Sequence changes in a minibinder against a MaoC family dehydratase

The target is a MaoC family dehydratase N-terminal domain-containing protein from Bacillaceae.

Target sequence: MGKLKVGQKTDLFKMKVTDSEAMKFAEVIQDMPLAKKGGQSVVPATYPIVYWQKVELPWLKDIGPLVHGEQSFCYKEPVLTDHTYYAEIRLVDIREKTGKSGKIVWLIHEMYGYQDALKKRLVFTGITTVMFRPELEGES

Starting binder sequence: MKIKVEVEVEEIDEDLPNVKAKFYGFDPKKSLSYYFALFALAYGAAKKKRPLKITDEQIEEAQKVLE

A model of the two together, with the target as the first chain:
């Protein structure tokens, strides 16, 4: 917990999803067929969650076990296959609650997806809440 | 401990979905990739109005595409 600080963020990372990758993801989660926009396939709405596995979040290293709490994705524009987007993940809030089952800490993250590296055009936002119990910290 | 997930899908038009999910239960023996796979599968079921019946095999397969 001493390493957690609101405002910690990743570097900006590239997000480019091929048509084949989007189709395979959609098939596995039983979300076929892909939506279309202007003749291009639309990336499944849940796909950006993949980047939580691909991008290092150093402030979460050695914290565990982590549990998924809440998740949202909200789109202003569709994410199209074979187009390059840019994204980042930020730790935006830390909350704790002590209940009958002990203390739980919530780590609220936001993902921002941009059309370009200058962050001038927001395409989507995502909220990912992960939780842990401090008494279980160090169990991995 | 059993994990429950609720998913809401709101489509502004056919290509601009909003998705929200909330997990219930705290099972620290499951990895984040497990929860992420379950989220994606639950969304697929909700979007297509299918019953939420997800097997361990489906989760394992979905975890592979998250890599």
């Amino acid at each position: 917990m001493g390493k957690l600080k609101v405002g910690q963020k990743t570097d900006l990372f590239k997000m480019k999803v091929t048509d084949s990758e989007a189709m395979k993801f959609a098939e596995v989660i039983q979300d076929m067929p892909l939506a279309k926009k202007g003749g291009q396939s639309v990336v499944p709405a849940t796909y950006p969650i993949v980047y939580w596995q691909k991008v290092e979040l150093p402030w979460l290293k050695d914290i565990g076990p982590l549990v998924h709490g809440e998740q949202s994705f909200c789109y202003k524009e569709p994410v199209l296959t074979d187009h390059t987007y840019y994204a980042e993940i930020r730790l935006v809030d830390i909350r704790e609650k002590t209940g009958k089952s002990g203390k739980i800490v919530w780590l609220i993250h936001e993902m921002y997806g941009y059309q370009d590296a200058l962050k001038k055009r927001l395409v989507f936002t995502g909220i990912t809440t992960v939780m842990f119990r401090p008494e279980l910290e160090g169990e991995s | 401990m059993k994990i429950k997930v609720e998913v809401e899908v709101e489509e502004i038009d056919e290509d601009l979905p909003n998705v929200k999910a909330k997990f219930y239960g705290f099972d620290p023996k499951k990895s984040l990739s497990y929860y992420f796979a379950l989220f994606a599968l639950a969304y697929g079921a909700a979007k297509k109005k299918r019953p939420l019946k997800i097997t361990d095999e489906q989760i394992e397969e979905a975890q592979k595409v998250l890599e």

All structures and binding outcomes here are computed predictions, and none comes from an experiment.

What does K22S, on the binder's second strand, do to the starting design?

Prediction: The modelled interaction is essentially unchanged, and the starting design stays. Lys22 forms a salt bridge with target Glu70, which serine only grazes, so that charge pair seems dispensable.

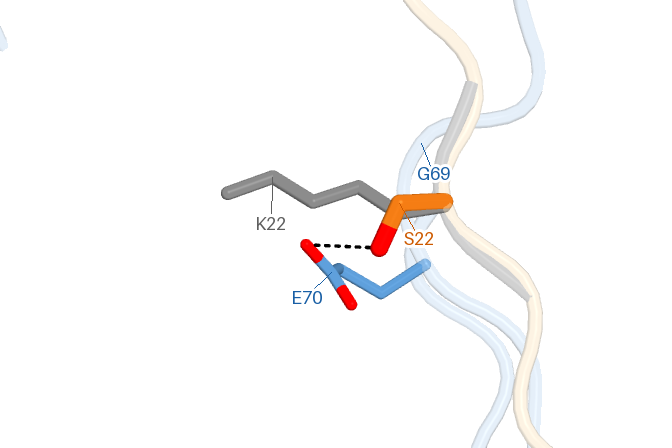
K22S beside target Gly69 and Glu70, with the old side chain gray, the new one orange and target residues blue. The close-ups each come from a single predicted structure, whose polar contacts are dashed; a bond that most other predictions lack is treated as absent in the text.

How does F39I, in the binder's first helix, fare?

Prediction: It is computed to be unfavorable, so Phe39 stays. The ring lies against target Thr46, Gln71 and Phe73, of which isoleucine keeps only Gln71. The shorter, branched side chain probably cannot span this patch.

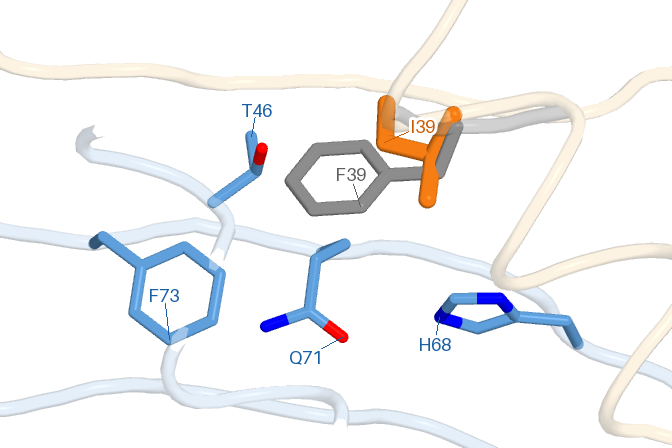
F39I with target Thr46, His68, Gln71 and Phe73.

What about L16I on the second strand together with A40S in the first helix?

Prediction: Predicted binding is stronger, and this becomes the best design so far. Leu16 touches the target from Tyr75 through Pro78, while Ile16 here keeps only Tyr75. Ser40 trades alanine's contact with target Ile29 for one with Phe25 and a hydrogen bond to Thr46. The new hydroxyl may explain the gain, but neither replacement is tested alone.

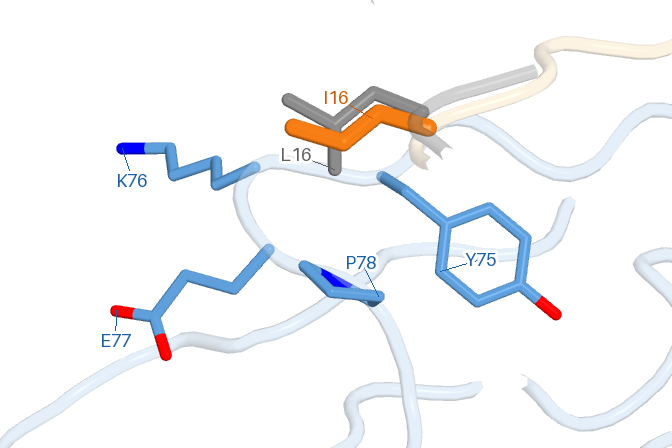
L16I with target Tyr75, Lys76, Glu77 and Pro78.

What follows from E11K on the first strand and D15A in a nearby loop?

Prediction: The modelled interaction gets stronger, and both are carried forward. Binder position 11 has no lasting target contact in either form. Asp15 touches target Lys37 and Pro78, and alanine here keeps only Lys37. Neighboring strand contacts also disappear, so the contacts do not explain the gain.

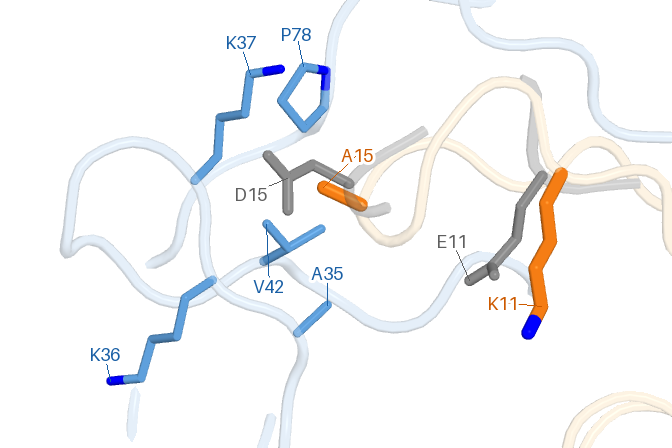
D15A and E11K with target residues including Lys36, Lys37 and Pro78.

How does a mutant with K48N in the first helix and L66F in the second compare?

Prediction: It is level by the score with the best design so far, and is set aside. Asn48 hydrogen-bonds to target Asp31, replacing lysine's bond to the Met32 backbone. Phe66 keeps leucine's contact with target Val50 and exchanges Phe25 for Ile49 and Gln53. Gains and losses may cancel.

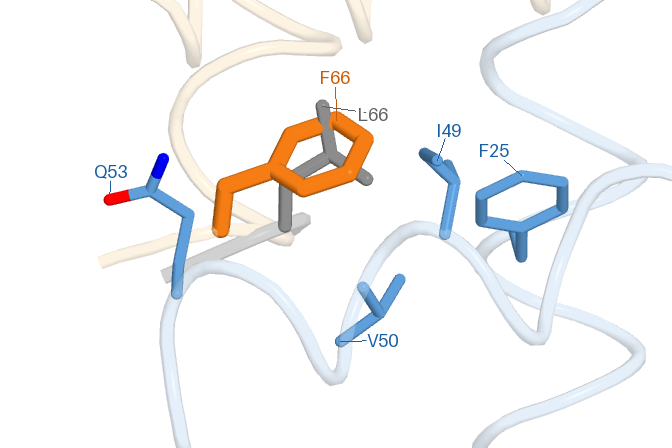
L66F with target Phe25, Ile49, Val50 and Gln53.

What happens with Y35Q and F36Y, neighbors in the first helix?

Prediction: Predicted binding is weaker, and neither is kept. Gln35 loses tyrosine's contact with target Val67, though it hydrogen-bonds to the backbone of Leu66 and His68. Tyr36 retains phenylalanine's target partners, Ile49, Trp52, Gln53 and His68. The cost could lie in losing a ring at 35 or in bringing a hydroxyl into partly nonpolar surroundings at 36.

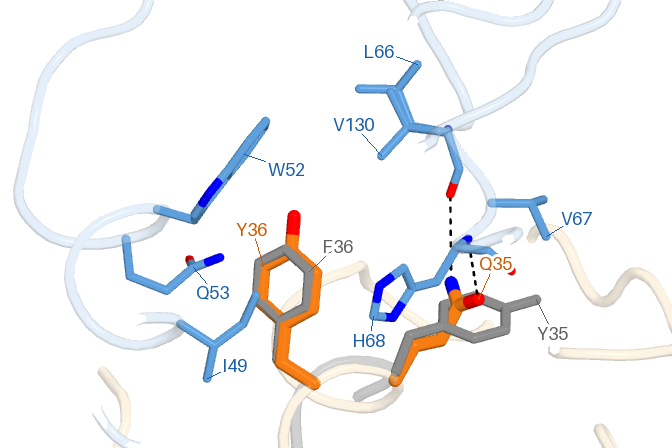
F36Y and Y35Q with target Ile49, Trp52, Gln53 and Leu66 through His68.

Suppose V19F, A21Q and F23V on the second strand come with Y43H in the first helix. What results?

Prediction: The mutant is far inferior by the score and is dropped. Backbone hydrogen bonds to target Phe73, Gln71 and Gly69 survive, and Phe19 adds packing against Thr46 and Phe73. However, Val23 loses target His68, and His43 loses target Ile29 and Ala45. Reduced aromatic coverage may matter, but no single replacement can be blamed.

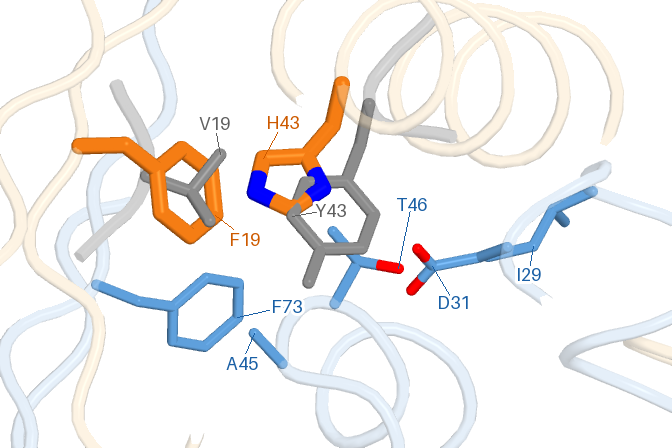
V19F and Y43H with target Ile29, Ala45, Thr46 and Phe73.

What do A21R on the second strand and D27L in the following loop do?

Prediction: The modelled interaction gets much weaker, so both are discarded. Arg21 keeps alanine's backbone pairing with target Gln71 and adds hydrogen bonds to His68 and Gly69. Meanwhile binder Phe23 loses its His68 contact and its backbone bond to Gly69. Position 27 only brushes target Val67 either way. The long arginine may be displacing its neighbor and loosening the strand pairing.

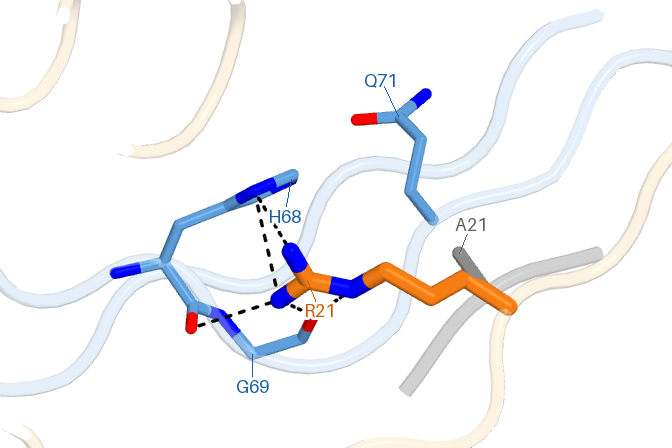
A21R with target His68, Gly69 and Gln71.

And F23G on the second strand with Y35P in the first helix?

Prediction: The pair is computed to be highly unfavorable and is rejected. Gly23 gives up the packing against target His68 and Gly69, along with the backbone bond to Gly69. Pro35 keeps target His68 but loses Val67. Glycine makes strands flexible and proline disrupts helices, so the binder's fold may suffer too.

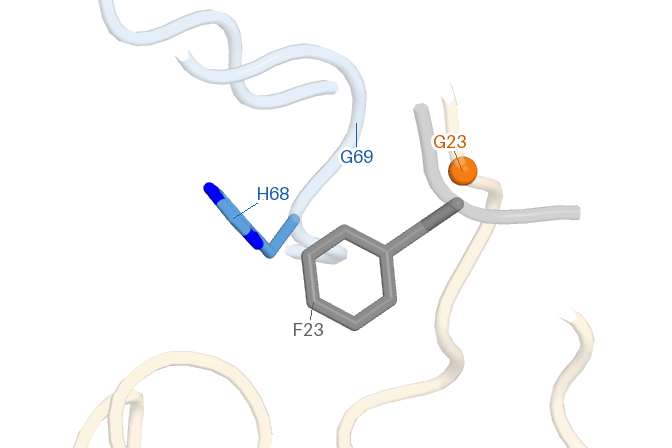
F23G with target His68 and Gly69.

Where do N18F, A21L, D27L and Y43L, spread from the second strand to the first helix, leave the design?

Prediction: Predicted binding is far weaker, and none is retained. Beforehand, binder Asn18 and Ala21 hydrogen-bond to the target backbone at Tyr75 and Gln71, and Tyr43 covers target Ile29, Ala45 and Thr46. The mutant cannot be placed reliably on the target, so there are no new contacts to interpret.

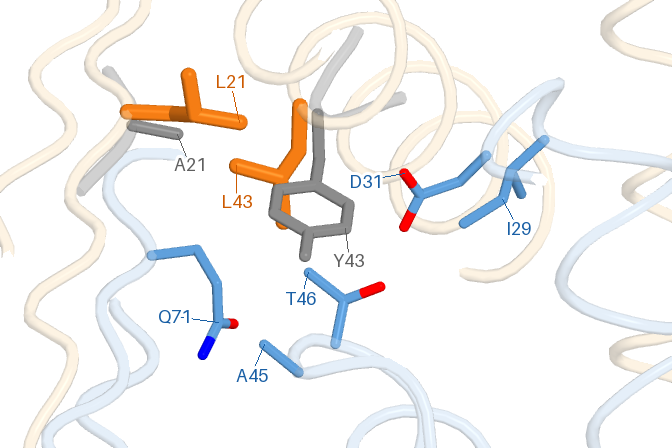
Y43L and A21L with target Ile29, Ala45, Thr46 and Gln71.

What if K48N and L66F return, joined by I3V near the binder's N terminus and V65L in its second helix?

Prediction: This mutant is superior by the score and becomes the best design so far. Asn48 again bonds to target Asp31. Leu65 keeps valine's contacts with target Phe25 and Val28 but not Lys24, while Phe66 adds target Ile49 without giving up Phe25 or Val50. Position 3 makes no stable contact. Since K48N with L66F was neutral, the gain appears to need I3V, V65L or both, perhaps because Leu65 and Phe66 fit this nonpolar patch together.

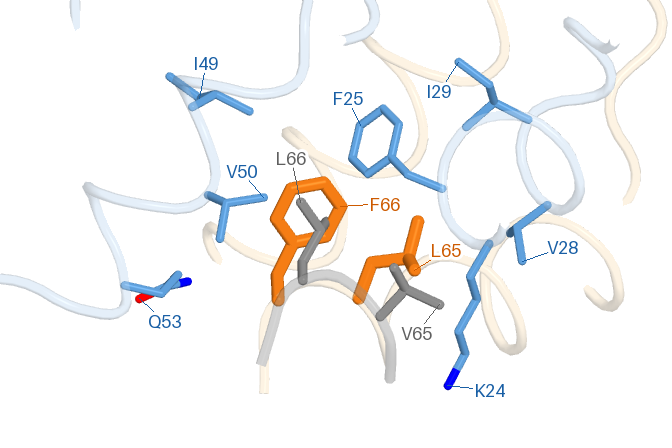
V65L and L66F with target residues including Phe25, Val28, Ile49 and Val50.

How does S33K, in the first helix, turn out?

Prediction: Predicted binding is about the same, and Ser33 remains. Lysine rests against target Gln53, which serine scarcely reaches, but contact between these flexible polar side chains apparently adds little.

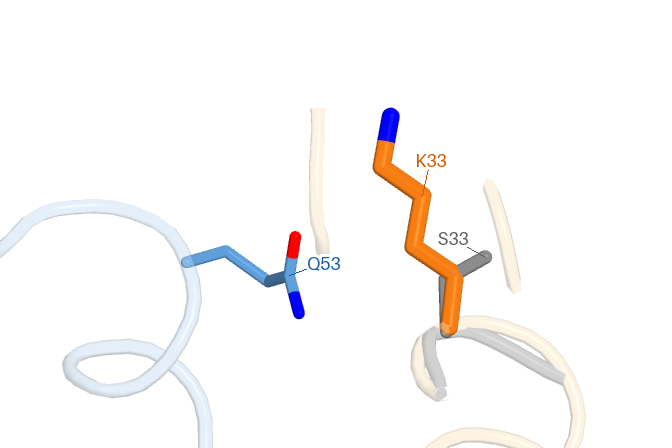
S33K with target Gln53.

What is the effect of Y43W, further along that helix?

Prediction: The modelled interaction gets weaker, so Tyr43 stays. Tryptophan keeps target Ile29, Ala45 and Thr46 and adds Asp31. The contacts alone do not account for the loss, though the larger ring may fit less comfortably.

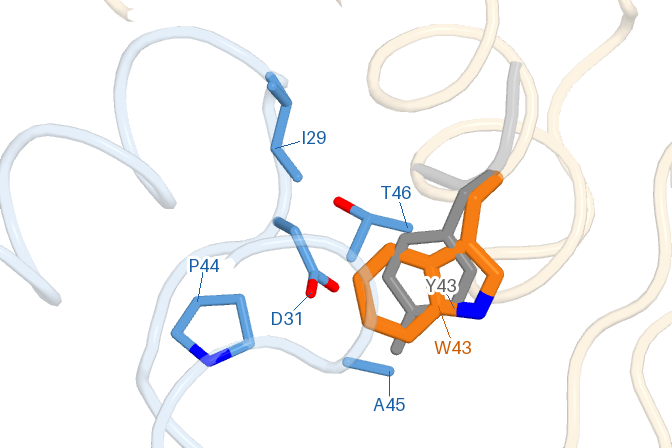
Y43W with target Ile29, Asp31, Pro44, Ala45 and Thr46.

What comes of D13I on the first strand with A21Y on the second?

Prediction: They are computed to be strongly unfavorable and are left behind. Ile13 forfeits aspartate's salt bridge to target Lys37. Tyr21 reaches target His68 but loses alanine's backbone pairing with Gln71. Either loss could matter, although the poor showing of every mutant that enlarges Ala21 suggests limited room there.

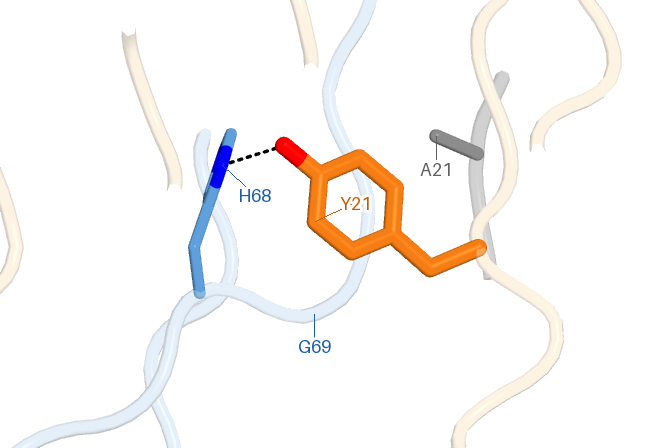
A21Y with target His68 and Gly69, the old binder superimposed on the new pose.

How about P17H, early in the second strand?

Prediction: It is computed to be favorable and joins the best design so far. Proline and histidine both merely skim target Ala45 and Tyr75, so contacts offer no explanation. Proline lacks a backbone NH and suits strands poorly, so replacing it may help the strand settle.

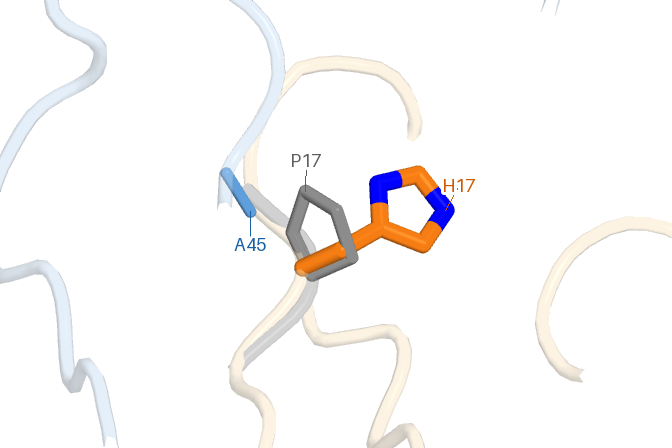
P17H with target Ala45.

What does K47H, in the first helix, bring?

Prediction: The modelled interaction holds about steady, and Lys47 is retained. Its salt bridge to target Asp31 becomes a hydrogen bond from histidine, suggesting that either polar partner serves.

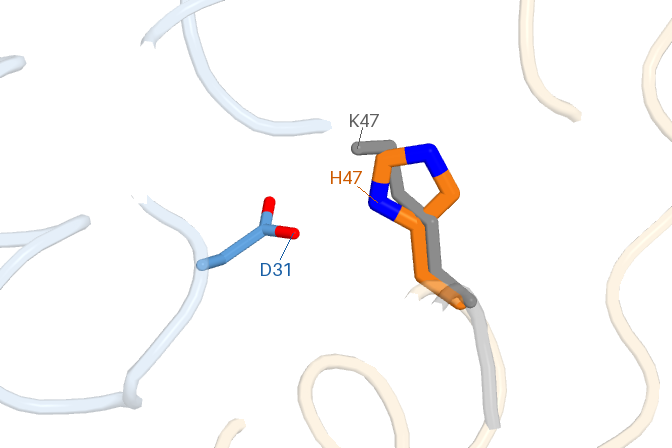
K47H with target Asp31.

The best design overall is the P17H mutant, which also carries I3V, E11K, D15A, L16I, A40S, K48N, V65L and L66F. Its predicted binding is far stronger than the starting design's, and its interface is modelled with confidence.

Final binder sequence: MKVKVEVEVEKIDEAIHNVKAKFYGFDPKKSLSYYFALFSLAYGAAKNKRPLKITDEQIEEAQKLFE

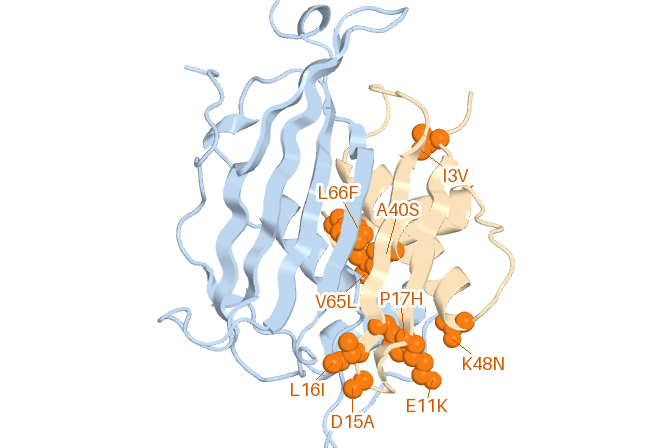
The final complex, with the target pale blue, the binder pale orange and side chains that differ from the start as orange spheres.

So what does this target want from a binder? The predictions favor a strand whose backbone pairs with target Gly69, Gln71 and Phe73 through binder Phe23, Ala21 and Val19, with histidine preferred to proline at 17. They also favor aromatic rings alongside it: binder Phe23, Tyr35 and Phe36 around target His68, Phe39 against target Thr46 and Phe73, and Tyr43 over target Ile29 and Ala45. Of these rings, only 39 and 43 are tested singly.

The favored combinations place a small hydroxyl, Ser40, beside target Thr46, and nonpolar Leu65 and Phe66 against target Phe25 and its neighbors. Binder positions 22, 33 and 47 tolerate the polar alternatives tried. The predictions argue against isoleucine at 39 and tryptophan at 43 and, less certainly because the replacements come in groups, against enlarging Ala21 or removing the rings at 23, 35 and 43.